# Tuning a minibinder against a bacterial NADPH-dependent reductase

The target is a bacterial NADPH-dependent reductase, or possibly one domain of it.

Target sequence: MKKVLFVVGSLRKDSFNRQLAQEAAAHLAGKAKTAFLDIASVPLVNQDCENPVLPAVAELRRKVTEADALWIMTPEYNHSYPGLLKNAVDWLSRPSDPSDPERKTALAGKIVAVSGAAGGSAASFVLAKLTELLMFVRADVVEPQCGVTLDREAFTTNKLTLKDSEKATLQAEADALLAKLA

Starting binder, 63 residues: SFSDDQLERFFRINVRHSIKQGADKEEQYKEFKRFLKPFGITDPKERERVKKIFEKVMKEFFQ

Modelled complex:
Amino acid sequence: MKKVLFVVGSLRKDSFNRQLAQEAAAHLAGKAKTAFLDIASVPLVNQDCENPVLPAVAELRRKVTEADALWIMTPEYNHSYPGLLKNAVDWLSRPSDPSDPERKTALAGKIVAVSGAAGGSAASFVLAKLTELLMFVRADVVEPQCGVTLDREAFTTNKLTLKDSEKATLQAEADALLAKLA
Amino acid sequence: SFSDDQLERFFRINVRHSIKQGADKEEQYKEFKRFLKPFGITDPKERERVKKIFEKVMKEFFQ
Repeated sequence: MKKVLFVVGSLRKDSFNRQLAQEAAAHLAGKAKTAFLDIASVPLVNQDCENPVLPAVAELRRKVTEADALWIMTPEYNHSYPGLLKNAVDWLSRPSDPSDPERKTALAGKIVAVSGAAGGSAASFVLAKLTELLMFVRADVVEPQCGVTLDREAFTTNKLTLKDSEKATLQAEADALLAKLA
Repeated sequence: SFSDDQLERFFRINVRHSIKQGADKEEQYKEFKRFLKPFGITDPKERERVKKIFEKVMKEFFQ
């Protein structure tokens, strides 16, 4: 069974984007193994610290390399992706073996789905910017992409509730991801 | 270099999100032009190939 690794771009416990990942995992149930990637324990990118490899960076790269696909769930901060997520992408897009003449990275060629929950515009700004970044680092980005607009009730209850159209798009994204894995 | 399929998916994703942002047809062409140099699409023949792919995608969203 193929493995899909969820990457949640927010640290907050029970964040809307973690809830979105849990919804997505339900669509994958029985069809793929799912797990969550810890990006919070990874230090900031620093070229002075690339060799010897830091244990947290080695573990991050190993898990992504072993996964068949990633599914990134991102908040929208300032029309962009959060610094935590950018830091993880920066480590994952650098060659892991300095002696490798092909300079392979964990992200190059990796199948990546992207979704997001935000207060406006169905997370469209962050989803566009993150897609551009992932294309640049040569990831293989899935479409469609589920963007969720959070309403005032969500912020009051801390509960993600998807509209019918958002549910349909999340299902379509899951189906497209599974089709690429087949 | 990027395959036709990779570019088509990228453009479709970008156009769909830009529409949600309120971008009109003219802004789509500005976004298209902004991607060329950073993605290494500098040769005139390559630019023409990529433009044809972009315009194919634009027909899905605009008439």

The site spans a target helix bearing Ser124, Ala128, Thr131 and Met135, and an adjoining loop bearing Arg138, Asp140, Glu143 and Gln145. The binder meets it mainly through helix 1. All structures and binding outcomes here are computer predictions, not measurements.

## The N-terminal loop and helix 1

Binder Phe2, in the N-terminal loop, rests against target Met135 and Arg138. What does F2R do?

Result: Predicted affinity is far lower than the starting design's, and no reliable pose emerges. A positive charge in place of the ring probably clashes with target Arg138.

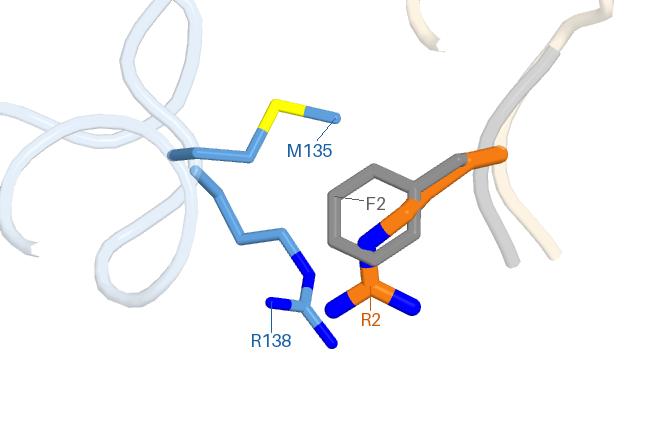
F2R overlaid on the earlier pose, with the old side chain gray, the new one orange, and target Met135 and Arg138 blue. These views use one predicted model apiece and draw its polar contacts as dashes; the text counts only contacts that most of the models share.

Binder His17 touches target Ser124, Leu127 and Ala128 and hydrogen-bonds to Gln145. How does H17I fare?

Result: This candidate is predicted to bind far more weakly and cannot be placed with confidence. A branched hydrocarbon may suit this partly polar patch poorly.

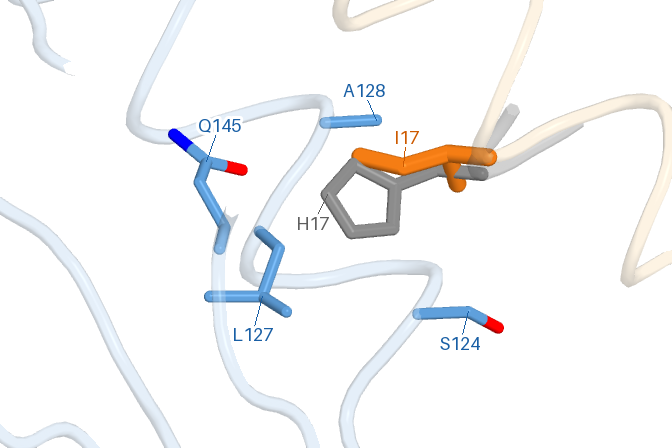
H17I beside target Ser124, Leu127, Ala128 and Gln145.

Binder Asn14 only grazes target Ala128. What follows from N14Q?

Result: Predicted affinity is much higher, making this the running best. Gln14 sits against target Ala128 and hydrogen-bonds to its backbone, presumably because the extra methylene brings the amide within reach. Binder Arg34 loses its salt bridge to target Glu132.

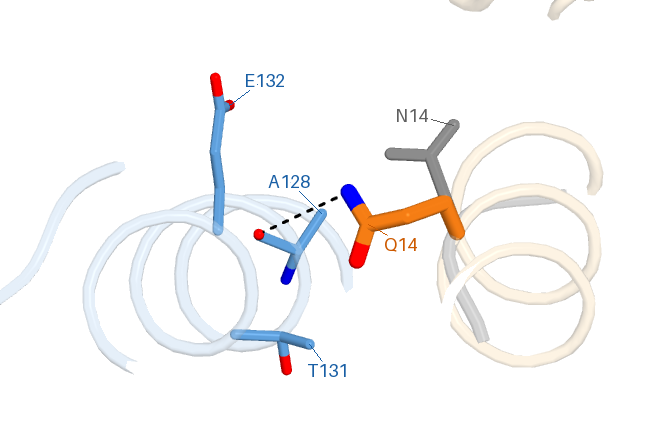
N14Q with target Ala128, Thr131 and Glu132.

Binder His17 still meets target Ser124, Leu127, Ala128 and Gln145. How does H17Q compare?

Result: Predicted affinity is about the same, so His17 stays. Glutamine reproduces the packing and the hydrogen bond to target Gln145, suggesting that the ring is dispensable.

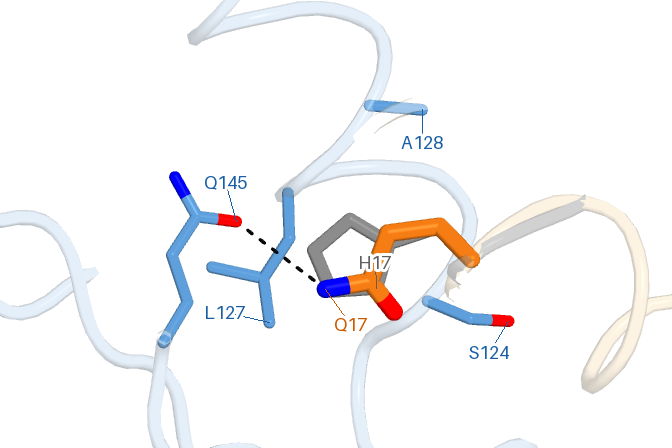
H17Q near target Ser124, Leu127, Ala128 and Gln145.

## Along the target loop

Binder Gln6 brushes target Met135 and Asp140. What happens with Q6R?

Result: The candidate is predicted to bind much more weakly, with no dependable pose. Although target Asp140 offers an opposite charge, nearby Arg138 may repel the longer, positive side chain.

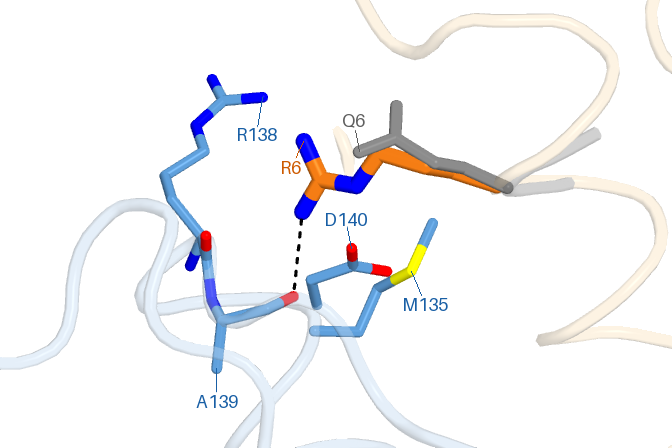
Q6R with target Met135, Arg138, Ala139 and Asp140.

Binder Arg9 forms a salt bridge with target Asp140, hydrogen-bonds to the Val141 backbone and touches Glu143, while lying near the like-charged Lys180. What does R9H bring?

Result: Predicted affinity drops sharply, and the pose is uncertain. Shorter and mostly neutral, histidine probably cannot supply arginine's charge or reach.

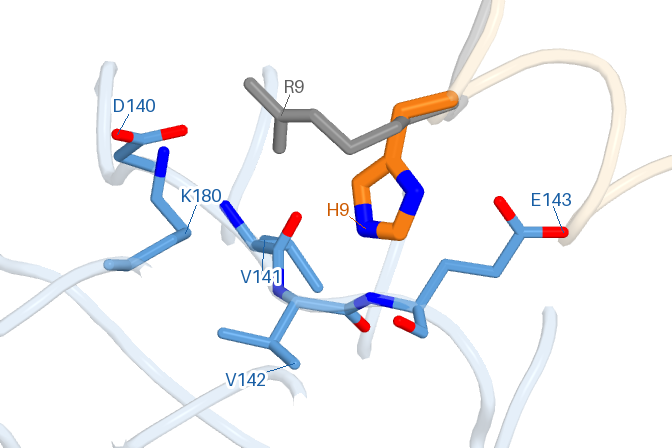
R9H overlaid on the earlier pose, near target Asp140, Val141, Glu143 and Lys180.

Binder Ile13 nestles among target Thr131, Glu143 and Gln145. What is the effect of I13L?

Result: Predicted affinity is far lower, with no trustworthy placement. Leucine has the same size but branches differently, so shape seems to matter here.

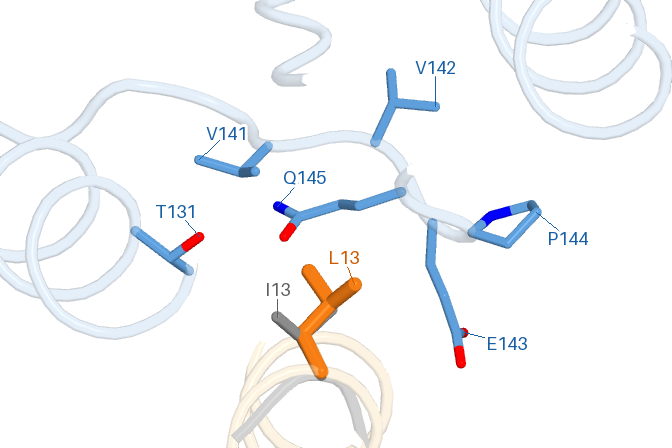
I13L overlaid on the earlier pose, near target Thr131, Glu143 and Gln145.

## Facing the target helix

Binder Gln14 touches target Ala128 and hydrogen-bonds to its backbone. How does Q14M fare?

Result: Predicted affinity is essentially unchanged, and the running best keeps Gln14. Methionine lies against target Ala128 and Thr131, and this packing may offset the lost hydrogen bond.

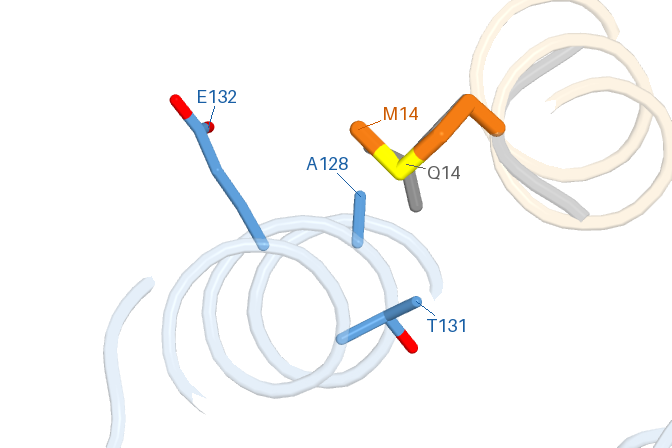
Q14M beside target Ala128, Thr131 and Glu132.

Binder His17 spans target Ser124, Leu127 and Ala128, with a hydrogen bond to Gln145. What does H17N do?

Result: This candidate is predicted to bind more tightly and becomes the running best. Asn17 touches only target Ser124, and binder Arg12 loses its salt bridge to target Glu143. The contacts do not explain the gain, though a small polar residue may fit more easily.

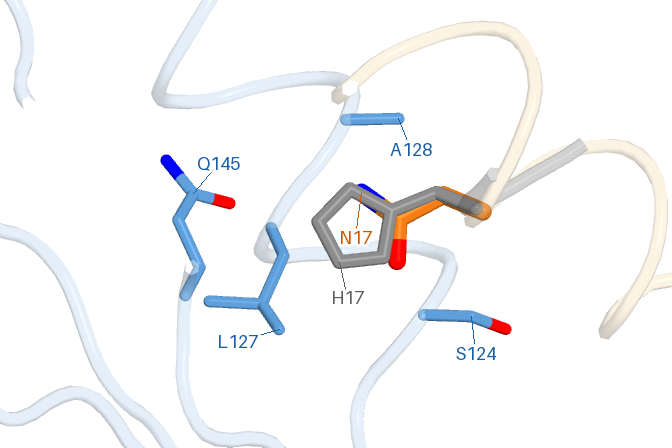
H17N with target Ser124, Leu127, Ala128 and Gln145.

Binder Phe10 lies across target Thr131 and Met135. What follows from F10M?

Result: Predicted affinity falls far below the running best's, and no clear pose remains. A flexible chain probably cannot replace the ring's broad, rigid surface.

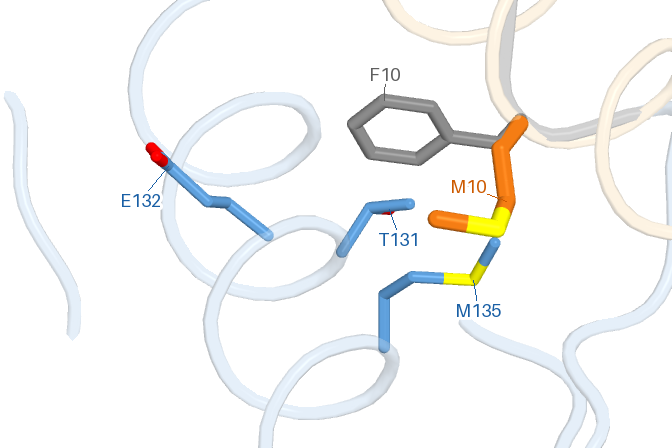
F10M overlaid on the earlier pose, beside target Thr131, Glu132 and Met135.

Binder Ile13 contacts target Thr131, Glu143 and Gln145, all polar residues. How does I13Q compare?

Result: The candidate is predicted to bind far more weakly and lacks a reliable pose. Together with I13L, this suggests that the spot favors a nonpolar, beta-branched side chain against its neighbors' carbon atoms.

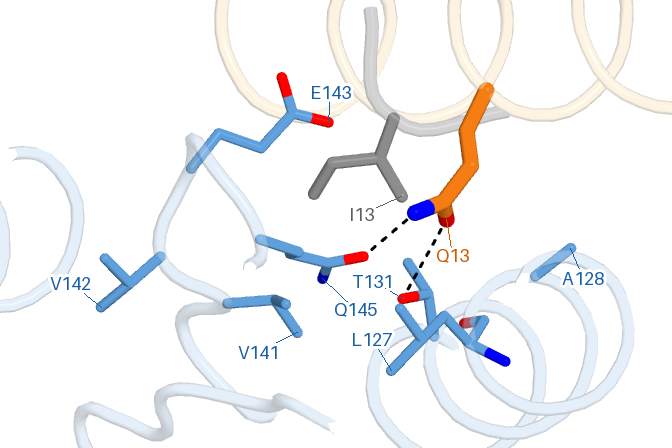
I13Q among target residues including Thr131, Glu143 and Gln145.

Binder Asn17 rests on target Ser124. What happens with N17L?

Result: Predicted affinity is much lower. Yet Leu17 touches target Ser124, Leu127 and Ala128, binder Arg12 and Arg34 regain salt bridges to target Glu143 and Glu132 respectively, and binder Phe35 meets Glu132. These added contacts do not explain the loss, but the parallel with H17I suggests that position 17 favors polarity.

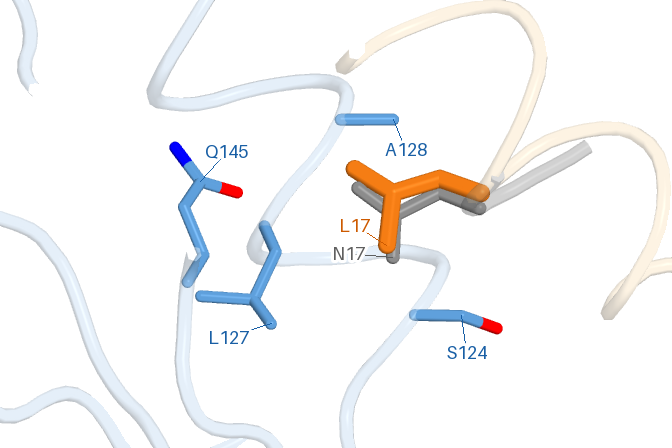
N17L near target Ser124, Leu127, Ala128 and Gln145.

## Around target Glu143

In the running best, binder Arg16 forms a salt bridge with target Glu143. What does R16N bring?

Result: Predicted affinity is lower. Asn16 makes no lasting target contact, and losing the charge pair probably outweighs a new contact between binder Asn17 and target Ala128.

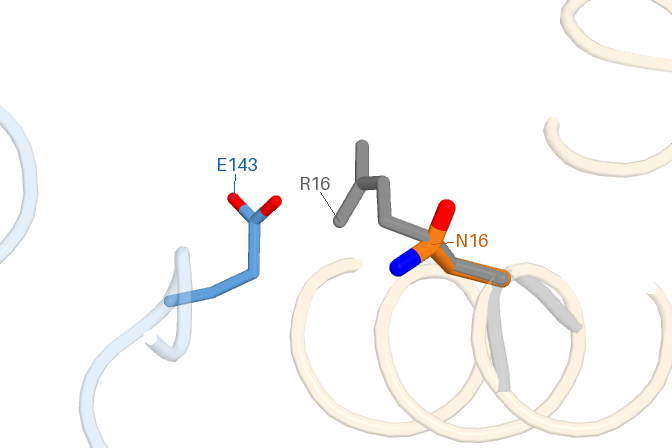
R16N with target Glu143.

Binder Arg16 again starts paired with target Glu143. How does R16K, which keeps the charge, fare?

Result: This candidate is predicted to bind much more weakly, and its placement is uncertain. Arginine's reach and guanidinium group may matter beyond charge alone, though why lysine does worse than asparagine is unclear.

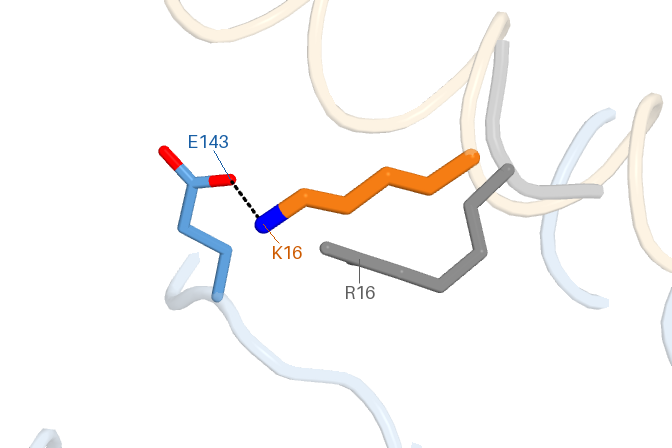
R16K beside target Glu143.

## Along the target helix, from Ala128 to Phe136

Binder Gln14 retains its packing and backbone hydrogen bond at target Ala128. What is the effect of Q14A?

Result: The substitution lowers predicted affinity, and Ala14 has no consistent target contact. With glutamine and methionine both ahead of the shorter asparagine and alanine, reach appears to be the main requirement.

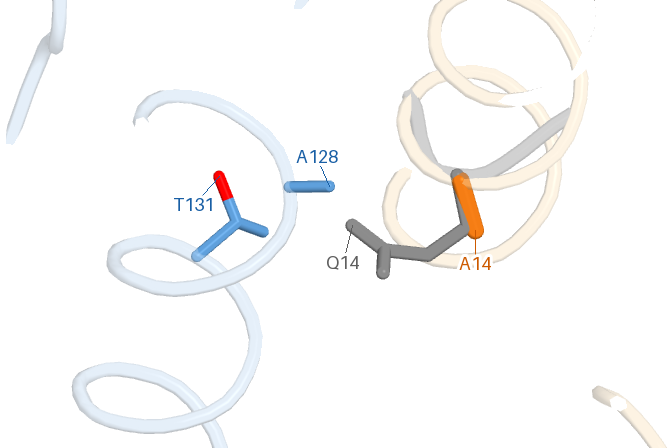
Q14A near target Ala128 and Thr131.

Binder Pro38, in helix 2, lightly brushes target Phe136. What does P38A do?

Result: Predicted affinity is higher, and this candidate becomes the running best. Ala38 touches Phe136 just as faintly, so contacts do not account for the gain. Alanine restores the backbone NH that proline lacks and may steady the helix beside binder Phe39.

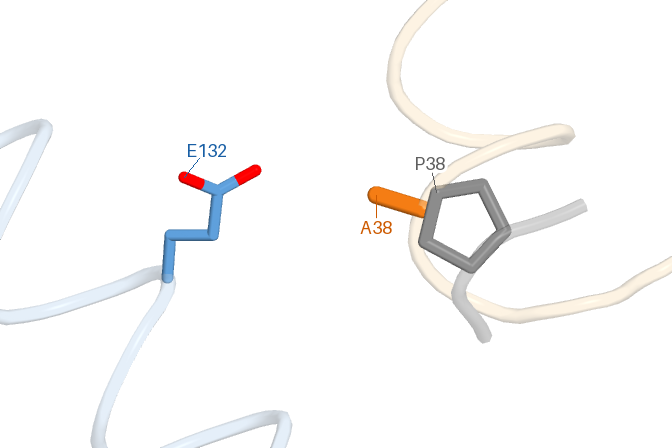
P38A with target Glu132.

Binder Phe2 still lies against target Met135 and Arg138. How does F2M compare?

Result: The candidate is predicted to bind far more weakly, without a dependable pose. Since neither arginine nor nonpolar methionine stands in for phenylalanine, the aromatic ring itself probably matters.

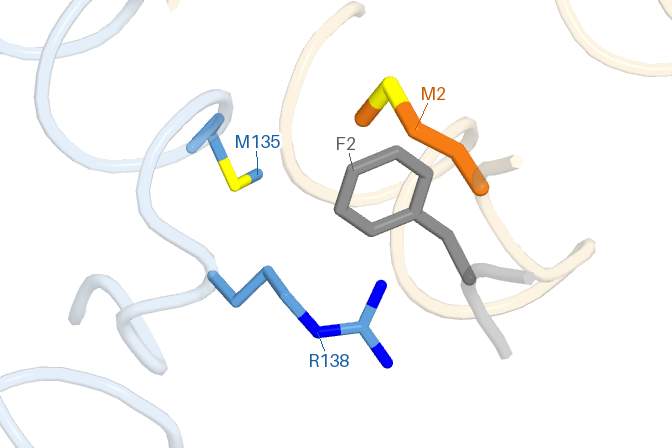
F2M beside target Met135 and Arg138.

## The whole interface

The overall best design carries N14Q+H17N+P38A. It is predicted to bind far more tightly than the start, with a confidently modelled interface.

Final sequence: SFSDDQLERFFRIQVRNSIKQGADKEEQYKEFKRFLKAFGITDPKERERVKKIFEKVMKEFFQ

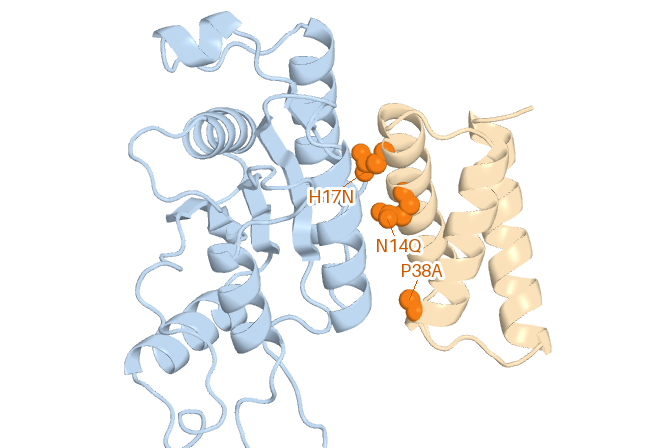
The final complex, with the target pale blue, the binder pale orange, and side chains that differ from the start as orange spheres.

The predictions favor aromatic rings at binder positions 2 and 10, against target Met135, and isoleucine at 13, against target Thr131. Along the target loop they favor arginines at binder positions 9 and 16, paired with target Asp140 and Glu143 respectively. Binder position 14 does best with a side chain long enough to reach target Ala128, position 17 with small, polar asparagine, and position 38 with alanine over proline. Binder Arg12, Lys20, Gln21 and Phe39 also contact the target, but their preferences are untested.

The predictions argue against arginine at binder positions 2 and 6, branched hydrophobic residues at 17, and short side chains at 14. They also warn against seemingly conservative substitutions in the main contacts: F2M, F10M, I13L and R16K each preserve broad chemical character, yet each sharply lowers predicted affinity.